# Editing a minibinder against a Nocardia DUF2867 protein

The target is a DUF2867 domain-containing protein from Nocardia.

Target sequence: MPTYELVEIPERAALARSSGTDWDYIDSYEIALPPGAPIDPRKWTRKIFFGNPFPDRECDEREHVTADVLAVLDFVVSVLVDDGTVTITSLVKYRNRWGRRYFAVVRPFHRRLVPWMLARAARSFAR

Its site is largely hydrophobic. A helical stretch presents F109, H110, L113, W116 and M117 alongside the charged R112, R120 and R123. Strand residues F75 and V77 and a mostly loop segment from F49 to F54 add more nonpolar surface.

Starting binder, 64 residues: LFFLLIHLVYIYIMLNDPDFADDDDAMADIMEAGAAAYEANGGSPEAFLKTAIEKYEKLKKKRQ

In silico complex, binder last:
């Protein structure tokens, strides 16, 4: 089972860093790029999100940024494939007190769910 | 919206059956079923939730 680590947002996550300012919550999880796994970040995003073709917001050769805009908060996800690692970064901005309340409840589950999704994707590619 | 649906199903299962949520293969099957239904119905949140929860209940029943 591939292992993940909680890290600070990667310096090379340029698209994530340029996607907005004053984020209320940020986390990043990284995992080692399995041998033979794709380096295309869009393939990683698709695998992480269970095959769903997540709408692109921005993408370059190493980083794929998607967004999920809700009535109460903005949720941006960045998947970076660089330097032998894959890093998923979540960036959240609350639109109102309901968004803040929602994410306060969700946050402990999010911190278990996202690294699991990343590790599962890595296991899937590692065959 | 799609990521929200994943969170909701995960939270539902964690609150009802935390040991089941540690079964990586079962959880992946549930989420994949929901995602497939979501896409097949033109991005339907109801289809995601209904299908994922039905899959969970089916797998939960098999463990009894």
């Amino acid at each position: 089972m591939p292992t993940y680590e909680l890290v600070e947002i990667p310096e090379r996550a340029a698209l994530a860093r340029s996607s907005g300012t004053d984020w209320d919550y940020i986390d990043s999880y990284e995992i080692a790029l399995p041998p033979g796994a794709p380096i295309d970040p869009r393939k990683w995003t698709r695998k992480i999100f269970f095959g769903n073709p997540f709408p692109d917001r921005e993408c370059d050769e190493r980083e794929h940024v998607t967004a999920d805009v809700l009535a109460v908060l903005d949720f941006v996800v960045s998947v970076l494939v660089d330097d032998g690692t894959v890093t998923i970064t979540s960036l959240v901005k609350y639109r109102n007190r309901w968004g803040r309340r929602y994410f306060a409840v969700v946050r402990p589950f999010h911190r278990r769910l996202v690294p699991w999704m990343l590790a599962r994707a890595a296991r899937s590619f590692a065959r | 919206l799609f990521f929200l649906l994943i969170h909701l199903v995960y939270i539902y299962i964690m609150l009802n059956d935390p040991d089941f949520a540690d079964d990586d293969d079962a959880m992946a099957d549930i989420m994949e079923a929901g995602a497939a239904a979501y896409e097949a119905n033109g991005g339907s949140p109801e289809a995601f939730l209904k299908t994922a929860i039905e899959k969970y209940e089916k797998l939960k029943k098999k463990r009894q």

The binder meets this site mainly through its N-terminal loop, helix 1 and helix 3. All complexes here are computed models, and all binding outcomes are predictions rather than measurements. Each candidate is compared with the reference, the best design so far.

## Candidate 1: L4->F

Binder L4, in helix 1, lies against target L70 and Y102. The L4->F variant is predicted to be affinity-neutral, so the reference stands. The ring keeps Y102 but loses L70, while binder F3 picks up target F54. These changes may offset each other.

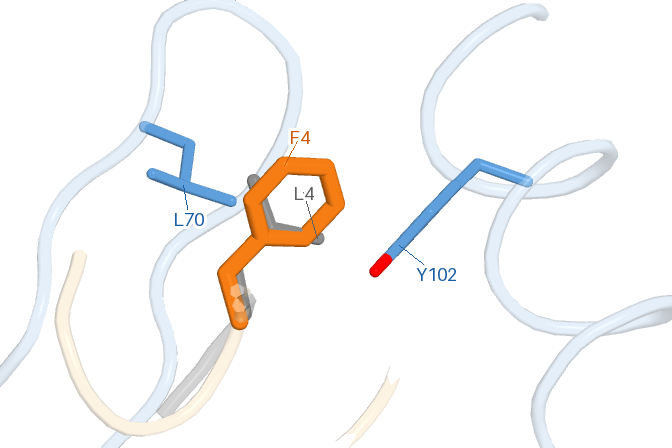
L4->F, with the old side chain gray, the new one orange, and target L70 and Y102 blue. In every panel, a dashed line is a polar contact in that particular model; the description keeps to bonds found in a majority of the models.

## Candidate 2: E32->Q

Binder E32, in helix 3, touches target F50 and forms a salt bridge with R120. E32->Q is computed to be neutral for binding and is not kept. Glutamine retains F50 without the bridge. Elsewhere, binder F3 reaches target F54 and binder Y10 hydrogen-bonds to target R112, so the bridge may be either minor or compensated.

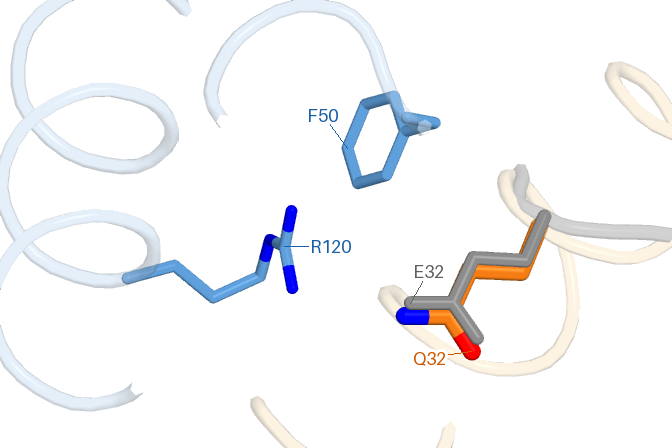
E32->Q beside target F50 and R120.

## Candidate 3: F2->N

Binder F2, in the N-terminal loop, contacts target F49, N52 and F54, and its backbone hydrogen-bonds to D68. With F2->N, the modelled complex seems more tightly bound, and this becomes the reference.

Asparagine only grazes target N52, P53 and F54. The loop's hydrogen bonds to target D68 disappear, as does that of binder F3. Instead, binder L1 pairs backbone to backbone with target N52, and F3 meets target F54. Removing the ring plausibly lets the terminus settle along the target loop.

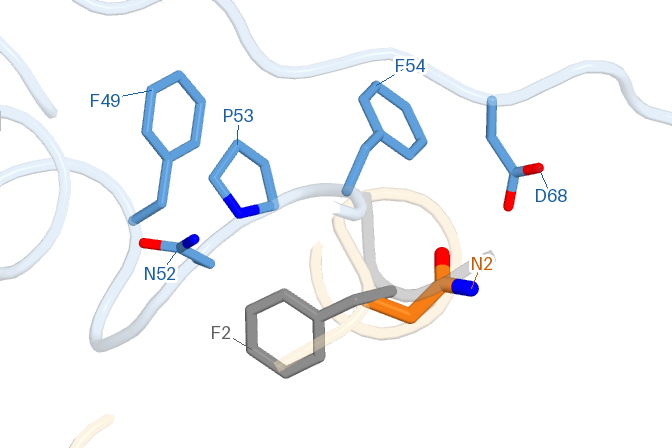
F2->N with target F49, N52, P53, F54 and D68.

## Candidate 4: M14->S

Binder M14, in helix 1, rests on target F109 and R112. The M14->S variant is an affinity-neutral change in the prediction and is set aside. Serine still touches F109 but not R112, and the binder's terminus shifts back toward target D68. A long side chain seems dispensable here.

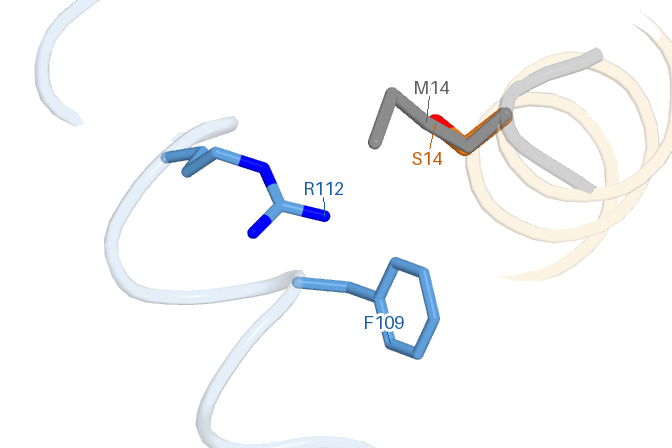
M14->S near target F109 and R112.

## Candidate 5: Y10->F

Binder Y10, in helix 1, sits against target F109, R112 and L113. Y10->F is predicted to be unfavorable for binding, so tyrosine stays. Phenylalanine touches the same residues, leaving the loss unexplained by contacts. The hydroxyl may suit the polar surroundings of the arginine.

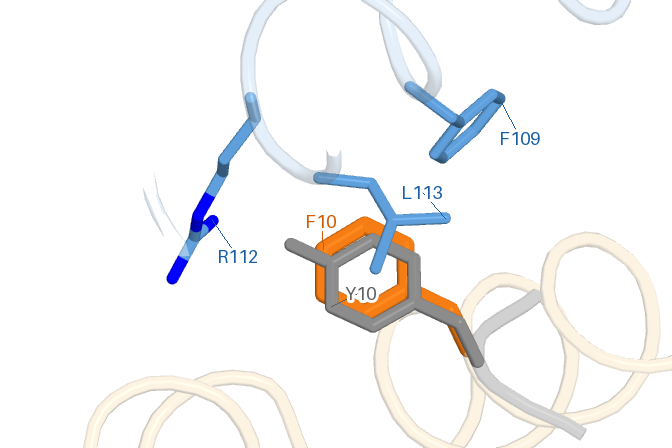
Y10->F against target F109, R112 and L113.

## Candidate 6: I11->K

Binder I11, in helix 1, contacts target F109. With I11->K, the modelled complex seems more loosely bound, and the edit is dropped. Lysine still reaches F109, but placing a charge beside this hydrophobic ring probably carries a desolvation cost.

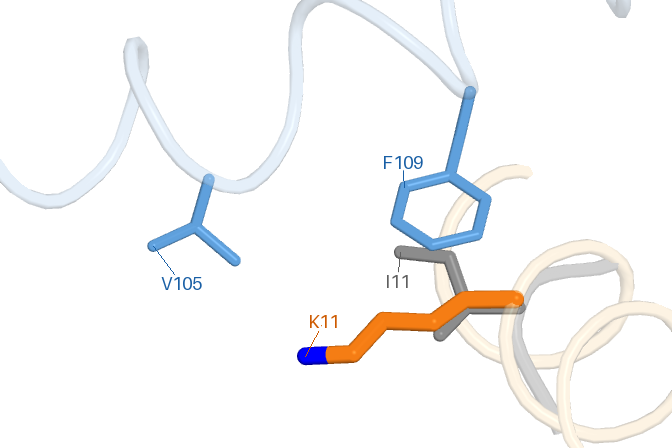
I11->K with target V105 and F109.

## Candidate 7: Y10->W

This edit enlarges the ring of binder Y10, which meets target F109, R112 and L113. The Y10->W variant is computed to be affinity-reducing, and the reference is unchanged. Tryptophan keeps the same partners. Since phenylalanine also falls short, the position may need tyrosine's particular shape and hydroxyl.

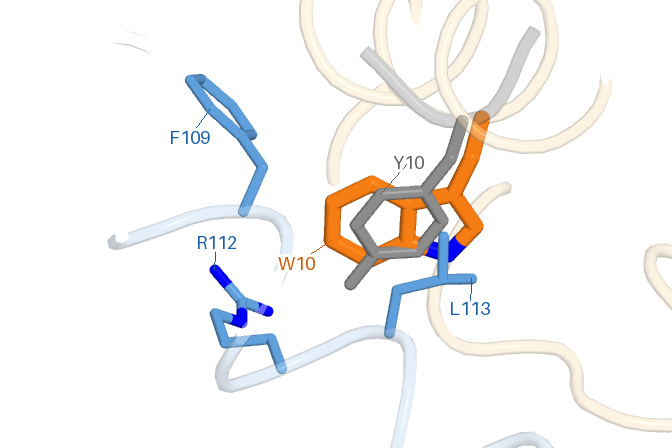
Y10->W beside target F109, R112 and L113.

## Candidate 8: I11->F

An aromatic ring replaces binder I11 next to target F109. I11->F is predicted to be strongly unfavorable for binding and is discarded. The F109 contact persists, so contacts alone do not explain the drop. Taken with lysine, this suggests that compact shape matters as well as hydrophobicity.

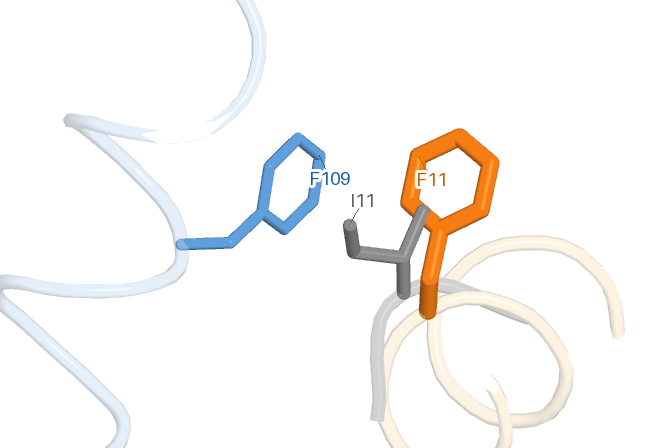
I11->F next to target F109.

## Candidate 9: I6->W

In the reference, binder I6 of helix 1 touches target F49 and L113. With I6->W, the modelled complex seems about as tightly bound, so the reference holds.

Tryptophan spreads across target F49, F50, N52, F54 and M117. However, binder L1 loses its backbone bond to target N52, binder F3 leaves target M117, and binder E32 loses its salt bridge. The large ring appears to gain contacts at the expense of other residues.

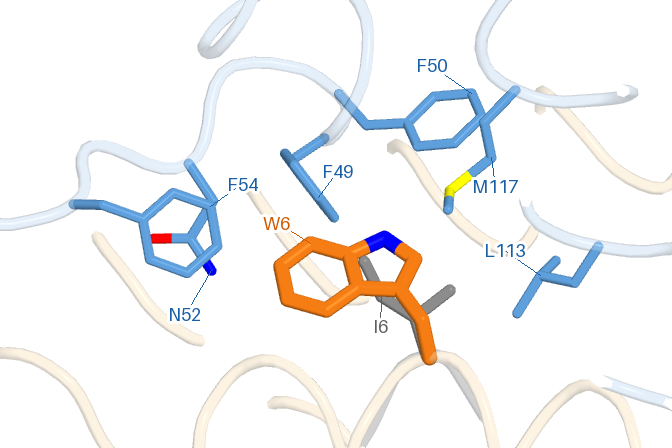
I6->W among target F49, F50, N52, F54, L113 and M117.

## Candidate 10: I6->L

Binder I6, against target F49 and L113, now becomes its isomer. The I6->L variant is predicted to be affinity-enhancing and joins F2->N in the reference. Leucine contacts only F49, so added contacts cannot account for the gain. It favors helices more than isoleucine does and lacks tryptophan's bulk, which may help.

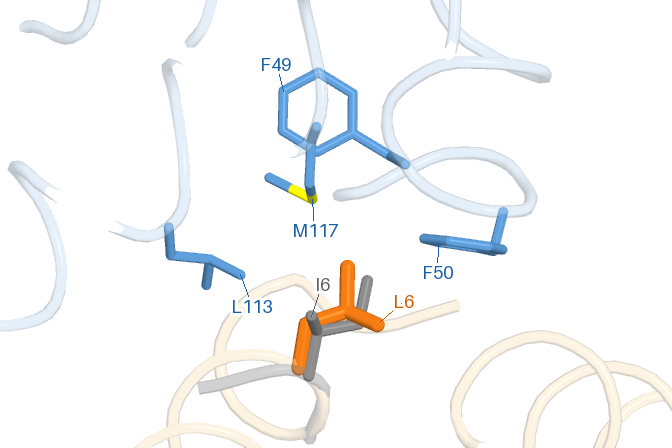
I6->L with target F49, F50, L113 and M117.

## Candidate 11: Y10->F

Binder Y10, still against target F109, R112 and L113, loses its hydroxyl in the updated reference. Y10->F is computed to be strongly unfavorable for binding and is not kept.

The local partners are unchanged, but binder L1 loses its contact with target F50 and its backbone bond to N52, and binder F3 loses its backbone bond to target P53. This loosening of the terminus may explain why the penalty is larger than before.

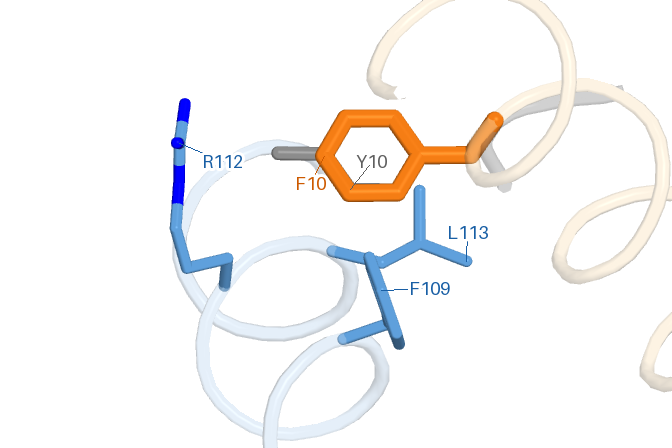
Y10->F with target F109, R112 and L113.

## Candidate 12: I11->Y

Tyrosine takes the place of binder I11 against target F109. With I11->Y, the modelled complex seems far more loosely bound, so isoleucine remains. The new ring touches F109, while binder Y10 loses its own contact there. Both aromatic replacements fare badly, consistent with limited room around F109.

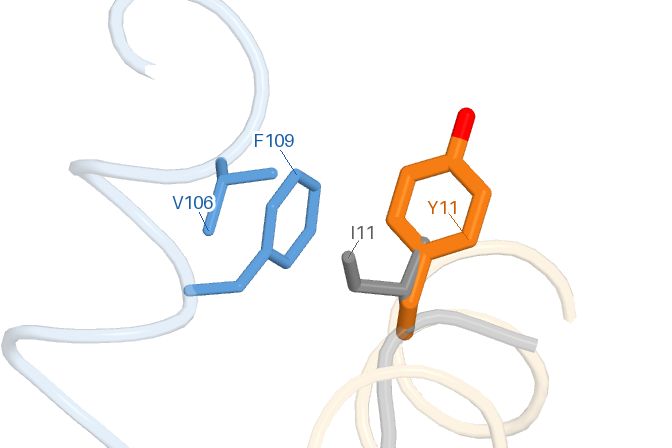
I11->Y near target V106 and F109.

## Candidate 13: M31->F

Binder M31, in helix 3, contacts target F50 and W116. The M31->F variant is an affinity-enhancing change in the prediction and is carried forward.

Phenylalanine keeps both aromatic partners, and its rigid ring probably fits them better than flexible methionine. Binder L1 also gains hydrogen bonds between its backbone and that of target F49 and F50, although binder H7 loses target F75.

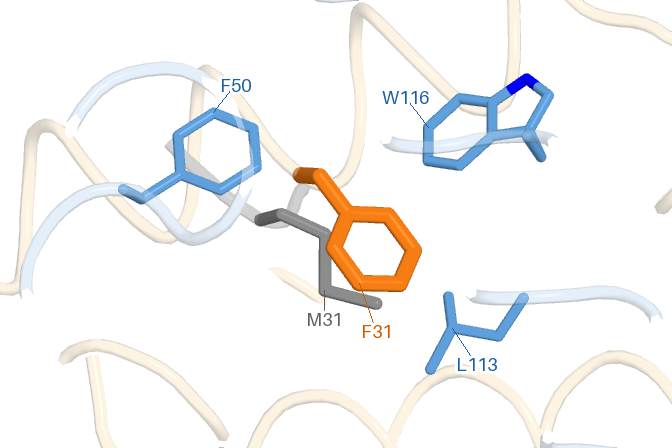
M31->F with target F50, L113 and W116.

## Candidate 14: L1->N

Binder L1 now lies against target F50 and hydrogen-bonds, backbone to backbone, with F49, F50 and N52. L1->N is predicted to be unfavorable for binding and is dropped.

Asparagine trades these contacts for a hydrogen bond to target D68, and the salt bridge from binder E32 is among the losses elsewhere. Leucine's side chain may be what positions the terminal backbone for pairing.

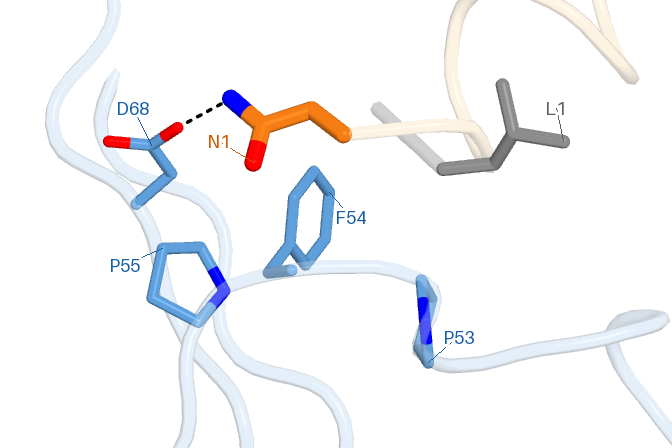
L1->N, with the old binder laid onto the new pose, near target P53, F54, P55 and D68.

## Candidate 15: F3->M

Binder F3, at the start of helix 1, nestles among target F49, P53, F54, F75, V77, H110, V114 and M117. With F3->M, the modelled complex seems just as tightly bound, and the reference keeps phenylalanine.

Methionine retains only F49, P53 and F54, including the backbone bond to P53. The contacts do not explain why so much lost packing is tolerated, though those near the target loop may matter most.

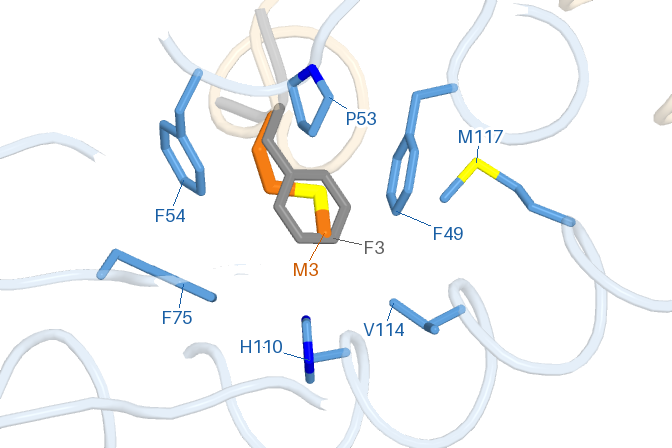
F3->M among target F49, P53, F54, F75, H110, V114 and M117.

## Candidate 16: L1->W

Tryptophan replaces binder L1, which touches target F50 and pairs with the backbone of F49, F50 and N52. The L1->W variant is predicted to be strongly affinity-reducing and is discarded.

The indole merely brushes target P53 and F54, the backbone bonds vanish, and binder E32 again loses its salt bridge. As with asparagine, the terminus seems to lose its seat without a medium-sized aliphatic side chain.

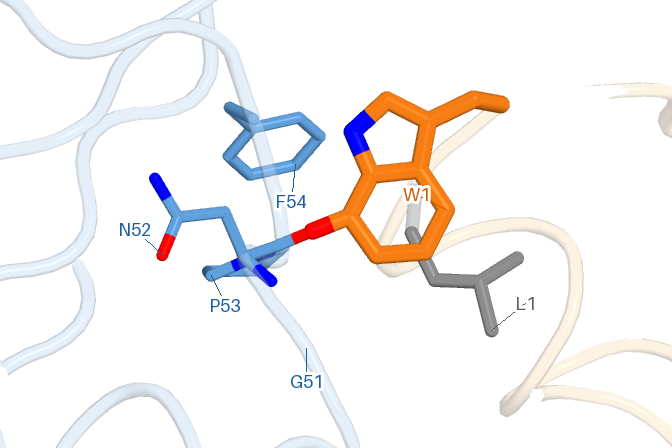
L1->W, with the old binder laid onto the new pose, near target G51, N52, P53 and F54.

## F2->N + I6->L + M31->F

The best design carries F2->N + I6->L + M31->F. It is predicted to bind far better than the start, and its interface is modelled with confidence.

Final binder: LNFLLLHLVYIYIMLNDPDFADDDDAMADIFEAGAAAYEANGGSPEAFLKTAIEKYEKLKKKRQ

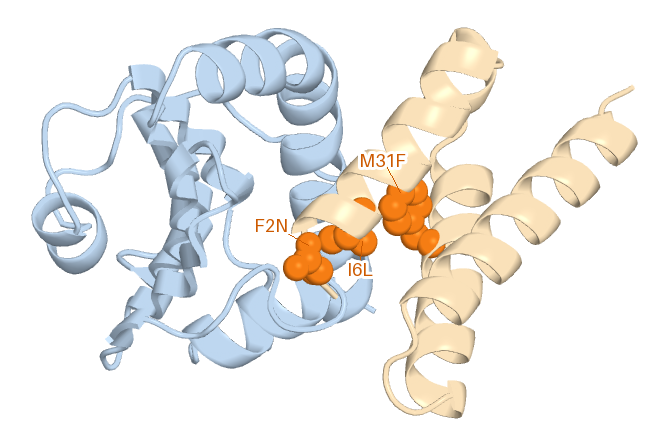
The whole final complex, with the target pale blue, the binder pale orange and the side chains that differ from the start as orange spheres.

## What this target wants from a binder

The predictions favor an N-terminus that pairs with the target backbone between F49 and P53, with leucine at binder position 1 and asparagine rather than phenylalanine at 2. In helix 1 they favor leucine at 6, against target F49, and tyrosine at 10 with compact isoleucine at 11, around target F109. In helix 3 they favor phenylalanine at 31, against target F50 and W116.

The final model also has a hydrogen bond from binder H7 to target H110 and salt bridges from binder D22 and D25 to target R112 and R123, though no edit tests them. Binder positions 3, 4, 14 and 32 each tolerate the replacement tried.

The predictions argue against asparagine or tryptophan at 1, phenylalanine or tryptophan at 10, and lysine or an aromatic ring at 11. Overall, they appear to reward side chains that fit their neighbors and preserve the terminal backbone pairing more than those that simply touch more of the target.